Mutating a nanobody against a dinitrogenase cofactor biosynthesis protein

The target was a dinitrogenase iron-molybdenum cofactor biosynthesis domain-containing protein, possibly just one domain of it.

Target sequence: MKRIALSTFNNRISSRLDSADEIQILTLKDKLVKKTETIRIIPSSPLDKIQQILELNPDVLICGGLTQLCDSKLKNSKINVIPWVKGNTEEVLKEFIEGRLSETELTSEKIN

Starting nanobody, numbered sequentially along the chain: QVQLVESGGGLVQPGGSLRLSCAASGFTSFLQAMGWYRQAPGKQRELVARFLMWGGITYADSVKGRFTISGDNAKNTVYLQMNSLKPEDTAVYYCNAELFSLNSDGDPKDYWGQGTQVTVSS

In silico complex, binder last:
Amino acid sequence: MKRIALSTFNNRISSRLDSADEIQILTLKDKLVKKTETIRIIPSSPLDKIQQILELNPDVLICGGLTQLCDSKLKNSKINVIPWVKGNTEEVLKEFIEGRLSETELTSEKIN
Amino acid sequence: QVQLVESGGGLVQPGGSLRLSCAASGFTSFLQAMGWYRQAPGKQRELVARFLMWGGITYADSVKGRFTISGDNAKNTVYLQMNSLKPEDTAVYYCNAELFSLNSDGDPKDYWGQGTQVTVSS
């Protein structure tokens, strides 16, 4: 079982992690979603938002843009962070499940 | 509301072929799997074939090599090509769709069609 967190806004990956108001957590086994959870992030400072995400303790975090401060705090955790992701949540999830979502490159926002 | 529309059933002689189709509509959730189950009189419903929308196919051992499932993800449609049909394949065949939702909590949910009769008889 692997827990995948997506920082979202209006069915899209939020453009900035520190402006996200919701985290969608999916529990996966063998490429199948077994459970979904929606976690609302309490309005707070960017670091407090990151702390809330750390307490959720996902295996993977798929998110948009990161400040250097947020990035540093996440790098001190065991969470596998896939940052600078753009797009519709469904398409991003498909790319992740199919193994095509990786660290940021020139073509990282392509879905297929 | 989620709807599954099956077609393609009928009466066929042993050794014959039929092609079932099922189209899913009316959902706002994410479709992750479609498939076919069957139920003969007096027996429990059993998996026949399952198509994962993100890859992967499973067949019951009793139909491997004779049945082929395929899908059109763009149309949310699954097909079952049934070749070399045998009397023991006689059953009501049910389309199944498994969906999950973002923005709400829960387990994935199964949806079922009304069934289509397949009869293999001399």

All structures here were computed, and the effect of each mutation was inferred from those predictions rather than measured.

The first step, F100W in the nanobody's CDR3, reduced predicted binding. The original phenylalanine lay against target residues L26, V33, T36 and L93, a mostly hydrophobic patch where strands meet a helix. Tryptophan reached the target's I97 but lost T36, and the larger ring may have been an awkward fit. The starting design remained the reference, the best design so far and the basis for the next step.

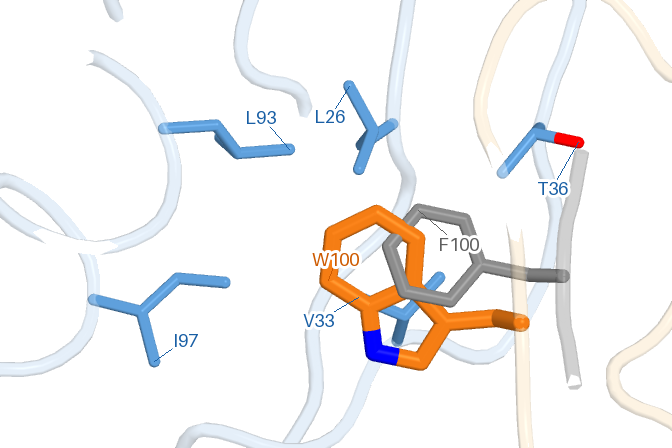
F100W near target L26, V33, T36, L93 and I97, with the old side chain in gray, the new one in orange and target residues in blue. The close-ups each come from a single predicted structure, whose polar contacts are dashed; a bond that most other predictions lack is treated as absent in the text.

With E98D/N103D, both in CDR3, the modelled interaction got weaker. The nanobody's E98 had only grazed target V33, and the shorter aspartate made no lasting contact. N103 had hydrogen-bonded to target N11 and Q24, whereas D103 just brushed N11. An aspartate side chain cannot donate hydrogen bonds as asparagine does, which could explain the loss, though neither mutation was tried alone.

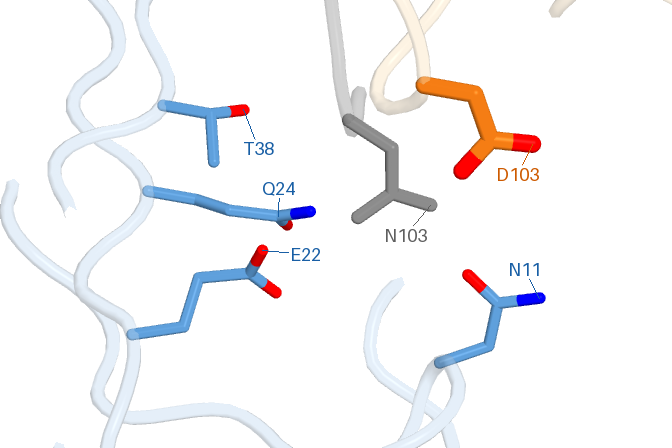
N103D with target N11, E22, Q24 and T38.

D105Y/D107W placed aromatic residues further along CDR3, and predicted affinity decreased. Y105 hydrogen-bonded to target K35 and rested against K35 and E37, while W107 settled against K34 and K35, which D107 had scarcely reached. However, the hydrogen bond from D105 to the backbone of target T38 was gone. Extra contact with flexible, charged side chains may have been a poor trade for that bond.

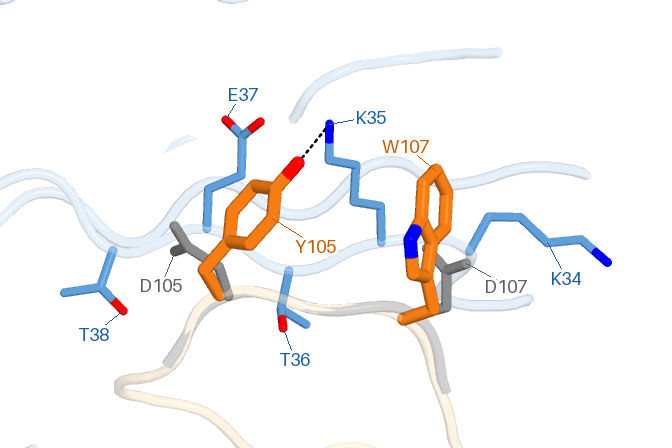
D105Y/D107W along target K34, K35, T36, E37 and T38.

R50M/S101H left predicted binding essentially unchanged. In CDR2, R50 had only skimmed target L32, and methionine found no consistent partner. In CDR3, position 101 bonded to target T36 through its backbone, which histidine did just as serine had. Neither side chain seemed to contribute much, and the reference stayed as it was.

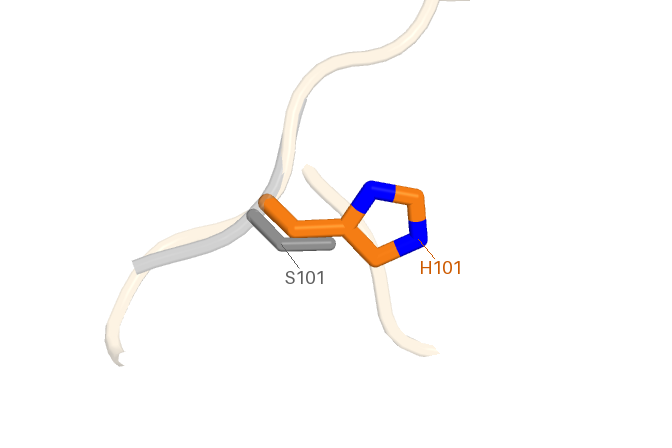
S101H, with no target residue near enough to be drawn.

P108I, late in CDR3, also made little difference to predicted affinity. Proline had leaned on target K34, and isoleucine touched V33 as well. The nanobody's W54 also gained a hydrogen bond to the backbone of target K31. These additions brought no clear benefit, and the mutation was not kept.

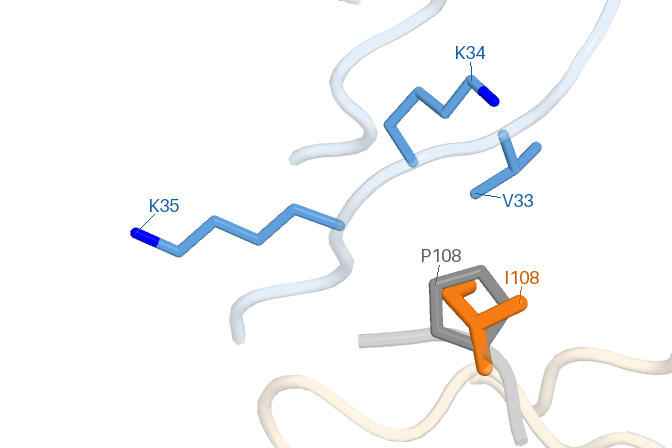
P108I beside target V33, K34 and K35.

L102R sharply reduced predicted binding. This CDR3 leucine had nestled against target L26 and T89, and with arginine the nanobody could no longer be placed reliably on the target. A long, charged side chain probably did not suit a spot that had accommodated a compact, nonpolar one.

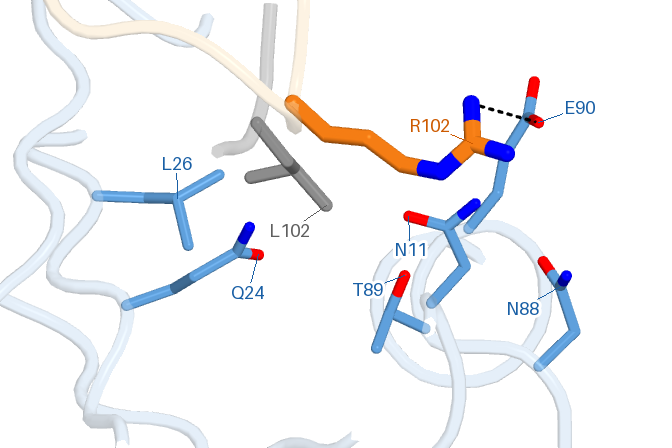
L102R among target N11, Q24, L26, N88, T89 and E90.

After W54R/S104T, the modelled interaction was far weaker and the binding pose was uncertain. W54 in CDR2 had covered the target's K94, I97 and E98 on the helix, while S104 in CDR3 had made backbone hydrogen bonds to target T36 and T38. Losing the aromatic surface was a plausible cause, but a branched threonine could also have disturbed the loop, and this step could not separate the two.

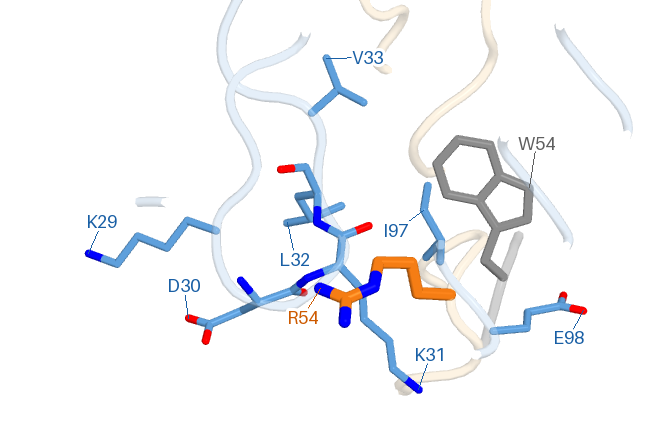
W54R overlaid on the reference pose, with target K29, D30, K31, L32, V33, I97 and E98.

Predicted affinity held roughly steady with F100V. Of the target residues that phenylalanine had touched, valine retained only V33, while the nanobody's F30 picked up target L93. A large ring was apparently not required at position 100, but valine offered no advantage and was not carried forward.

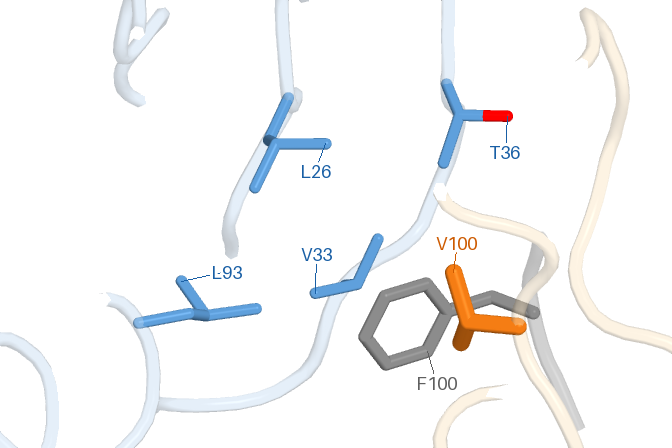
F100V with target L26, V33, T36 and L93.

L52K in CDR2 caused a large drop in predicted binding. Leucine had sat against the target's L32, and the lysine variant gave no dependable pose. It probably cost a great deal to replace a leucine-to-leucine contact with a charge, especially next to the target's own K31.

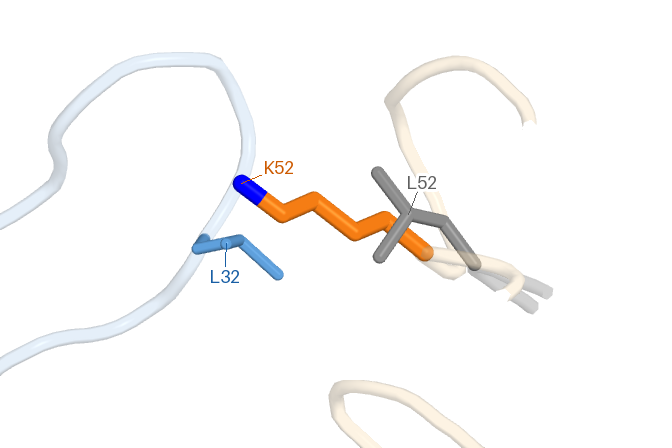
L52K overlaid on the reference pose, next to target L32.

F100I improved predicted binding. Isoleucine contacted target V33 and T36, giving up phenylalanine's reach to L26 and L93. Nearby, the nanobody's N103 came to rest against target N11 and lost its backbone hydrogen bond to Q24. Taken with the tryptophan and valine results, this suggested that a medium-sized, branched hydrophobe fitted best, with less bulk than a ring and enough length to reach T36. This design became the reference.

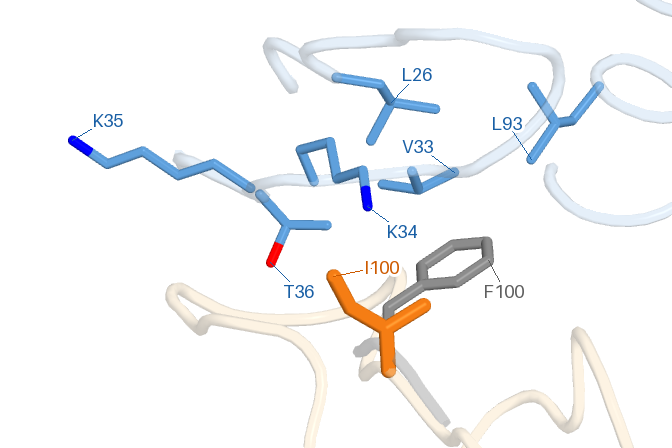
F100I with target L26, V33, K34, K35, T36 and L93.

With S29G in CDR1, predicted affinity fell steeply. Serine had made no persistent contact with the target, glycine only grazed target E90, and the nanobody's I100 lost touch with T36. These small changes did not account for so large an effect. Glycine may have loosened the loop, since a residue can support an interface without touching the target.

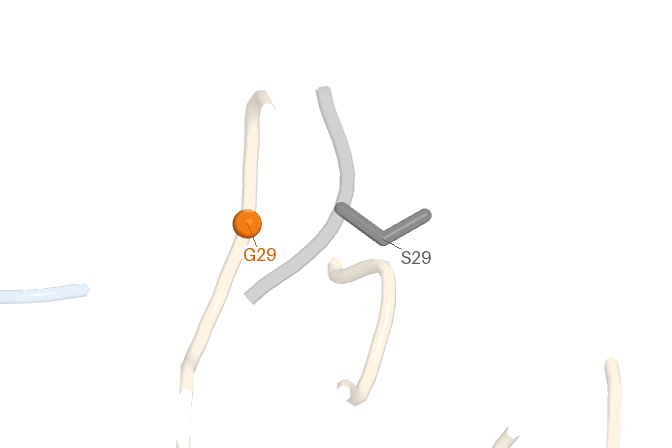
S29G, with no target residue within drawing range.

At the neighbouring CDR1 position, F30L weakened the modelled interaction. Leucine contacted target E90 as phenylalanine had, but the nanobody's I100 again slipped away from T36. The broader ring may have filled the space beside the target helix better and helped position CDR3.

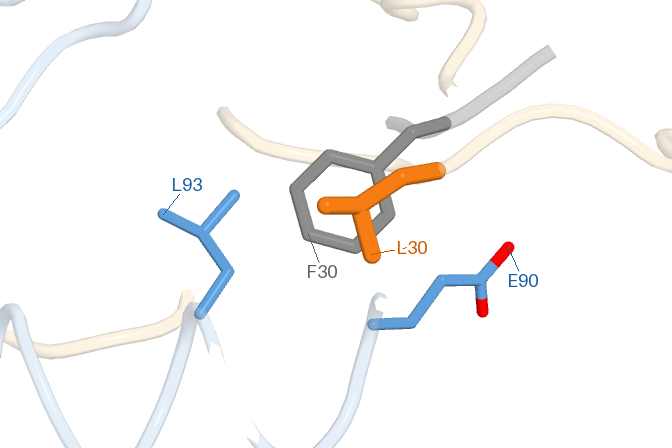
F30L near target E90 and L93.

Predicted affinity increased with Q32N, also in CDR1. Like glutamine, asparagine lay against target L32 and V33 and hydrogen-bonded to the V33 backbone. The differences appeared elsewhere, as the nanobody's F30 gained contact with target V33 and I97, and N103 recovered its backbone bond to Q24. An amide shorter by one carbon may have let the surfaces sit closer while keeping the same hydrogen bond. Q32N joined F100I in the reference.

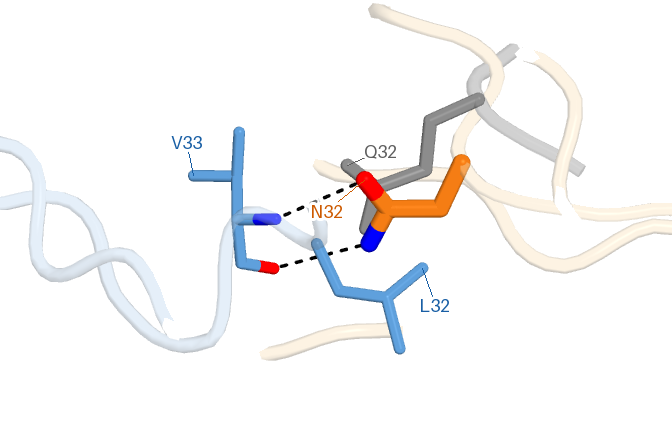
Q32N against target L32 and V33.

L52I/W54Y changed CDR2, and the modelled interaction got stronger. Isoleucine kept the contact with target L32 and added K31. Tyrosine covered target K94, I97 and E98 just as tryptophan had, although the nanobody's F30 lost a contact with K94. The pair preserved a nonpolar side chain and an aromatic ring while perhaps refining their fit. Neither could be credited alone, and both were carried into the new reference.

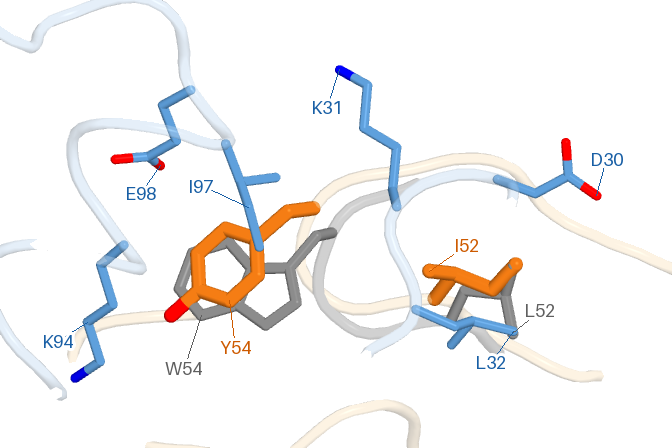
L52I/W54Y with target D30, K31, L32, K94, I97 and E98.

I100E greatly reduced predicted binding. In the reference, this isoleucine lay along target V33, K35 and T36, and with glutamate no convincing pose emerged. The lysine nearby was apparently not enough to offset placing a negative charge against a largely nonpolar patch.

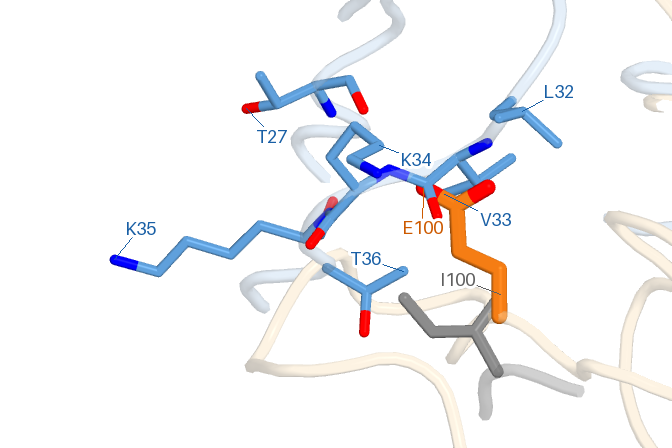
I100E overlaid on the reference pose, with target T27, L32, V33, K34, K35 and T36.

G106H in CDR3 led to a much weaker modelled interaction. Histidine kept glycine's backbone hydrogen bonds to target T36. However, the nanobody's N103 lost its bonds to target Q24 and T89, while gaining one to N11. Glycine can adopt backbone angles that other residues find costly, so adding a side chain may have strained the loop.

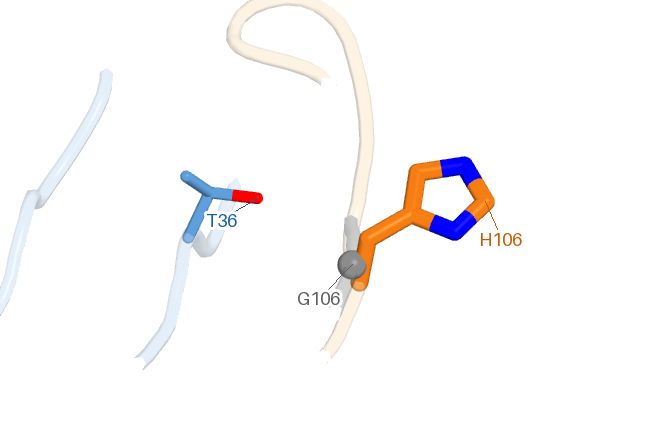
G106H beside target T36.

Predicted affinity also decreased sharply with L102I/G106N. I102 kept leucine's contacts with target T89, E90 and L93 and added L26. N106 still bonded to target T36, but the nanobody's N103 again lost its backbone bond to Q24. The resemblance to G106H pointed toward the missing glycine, although a contribution from L102I could not be excluded.

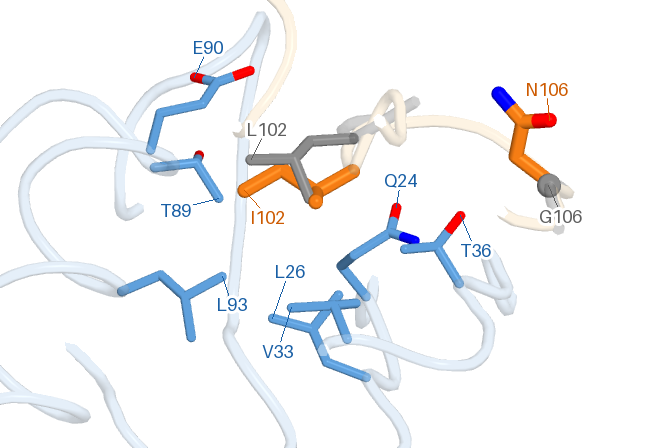
L102I/G106N with target Q24, L26, V33, T36, T89, E90 and L93.

N32I cut predicted binding severely and left the nanobody without a well-defined pose. Asparagine had both touched target L32 and V33 and hydrogen-bonded to the V33 backbone. Isoleucine might seem a natural partner for those hydrophobic residues, but its side chain cannot make that bond. The amide shared by glutamine and asparagine was probably the important feature.

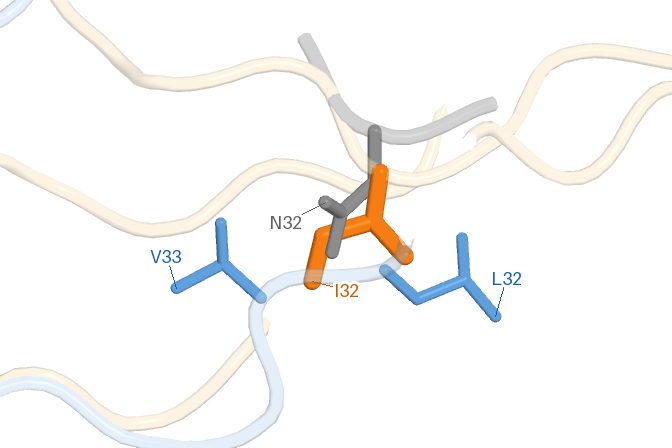
N32I overlaid on the reference pose, against target L32 and V33.

With Y54D, the modelled interaction became far weaker. Aspartate formed a salt bridge with target K31 but abandoned tyrosine's contacts with K94, I97 and E98. The nanobody's M53 gained contact with K94, while I52 lost K31 and N103 lost its bonds to Q24 and T89. An exposed salt bridge was seemingly no substitute for a ring lying across the helix.

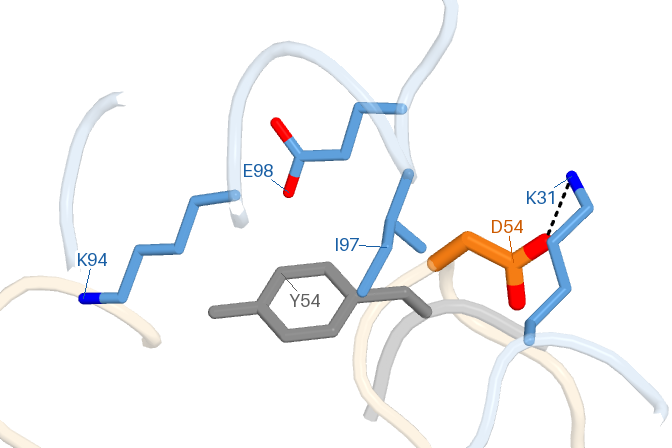
Y54D with target K31, K94, I97 and E98.

The best design overall was therefore Q32N/L52I/W54Y/F100I. Its predicted binding was much stronger than that of the starting nanobody, and its interface was modelled with confidence.

Final sequence: QVQLVESGGGLVQPGGSLRLSCAASGFTSFLNAMGWYRQAPGKQRELVARFIMYGGITYADSVKGRFTISGDNAKNTVYLQMNSLKPEDTAVYYCNAELISLNSDGDPKDYWGQGTQVTVSS

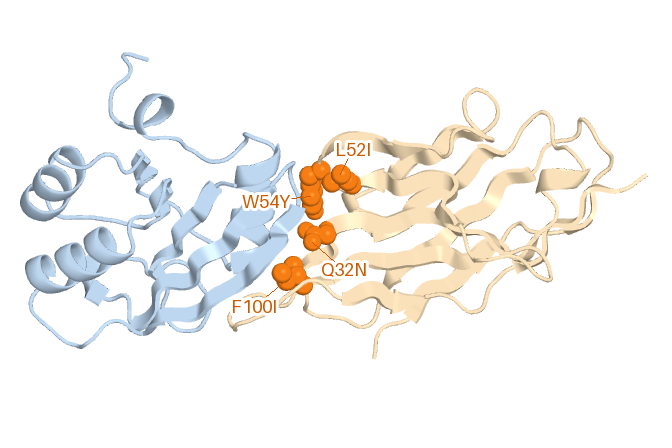
The final complex, with the target in pale blue, the nanobody in pale orange and the side chains that differ from the start as orange spheres.

For this target, the predictions favored nonpolar cover over the patch between its strands and helix. That meant phenylalanine at nanobody position 30 against target V33, L93 and I97, an aliphatic residue at 52 against L32, and an aromatic ring at 54 across K94, I97 and E98. In CDR3, it meant isoleucine at 100 beside target V33 and T36, and leucine at 102 against T89, E90 and L93.

They also favored precise hydrogen bonding along the target's strands. Nanobody position 32 did best with a short amide reaching the V33 backbone. The CDR3 stretch from 101 to 106 bonded to target Q24, T36 and T38, largely through its backbone, and the best design retained N103, S104, D105 and G106. Positions 50, 101 and 108 looked more tolerant. The changes to avoid, by these predictions, were charges at 52, 54, 100 or 102, tryptophan at 100, a purely hydrophobic side chain at 32, glycine at 29, and replacing the glycine at 106.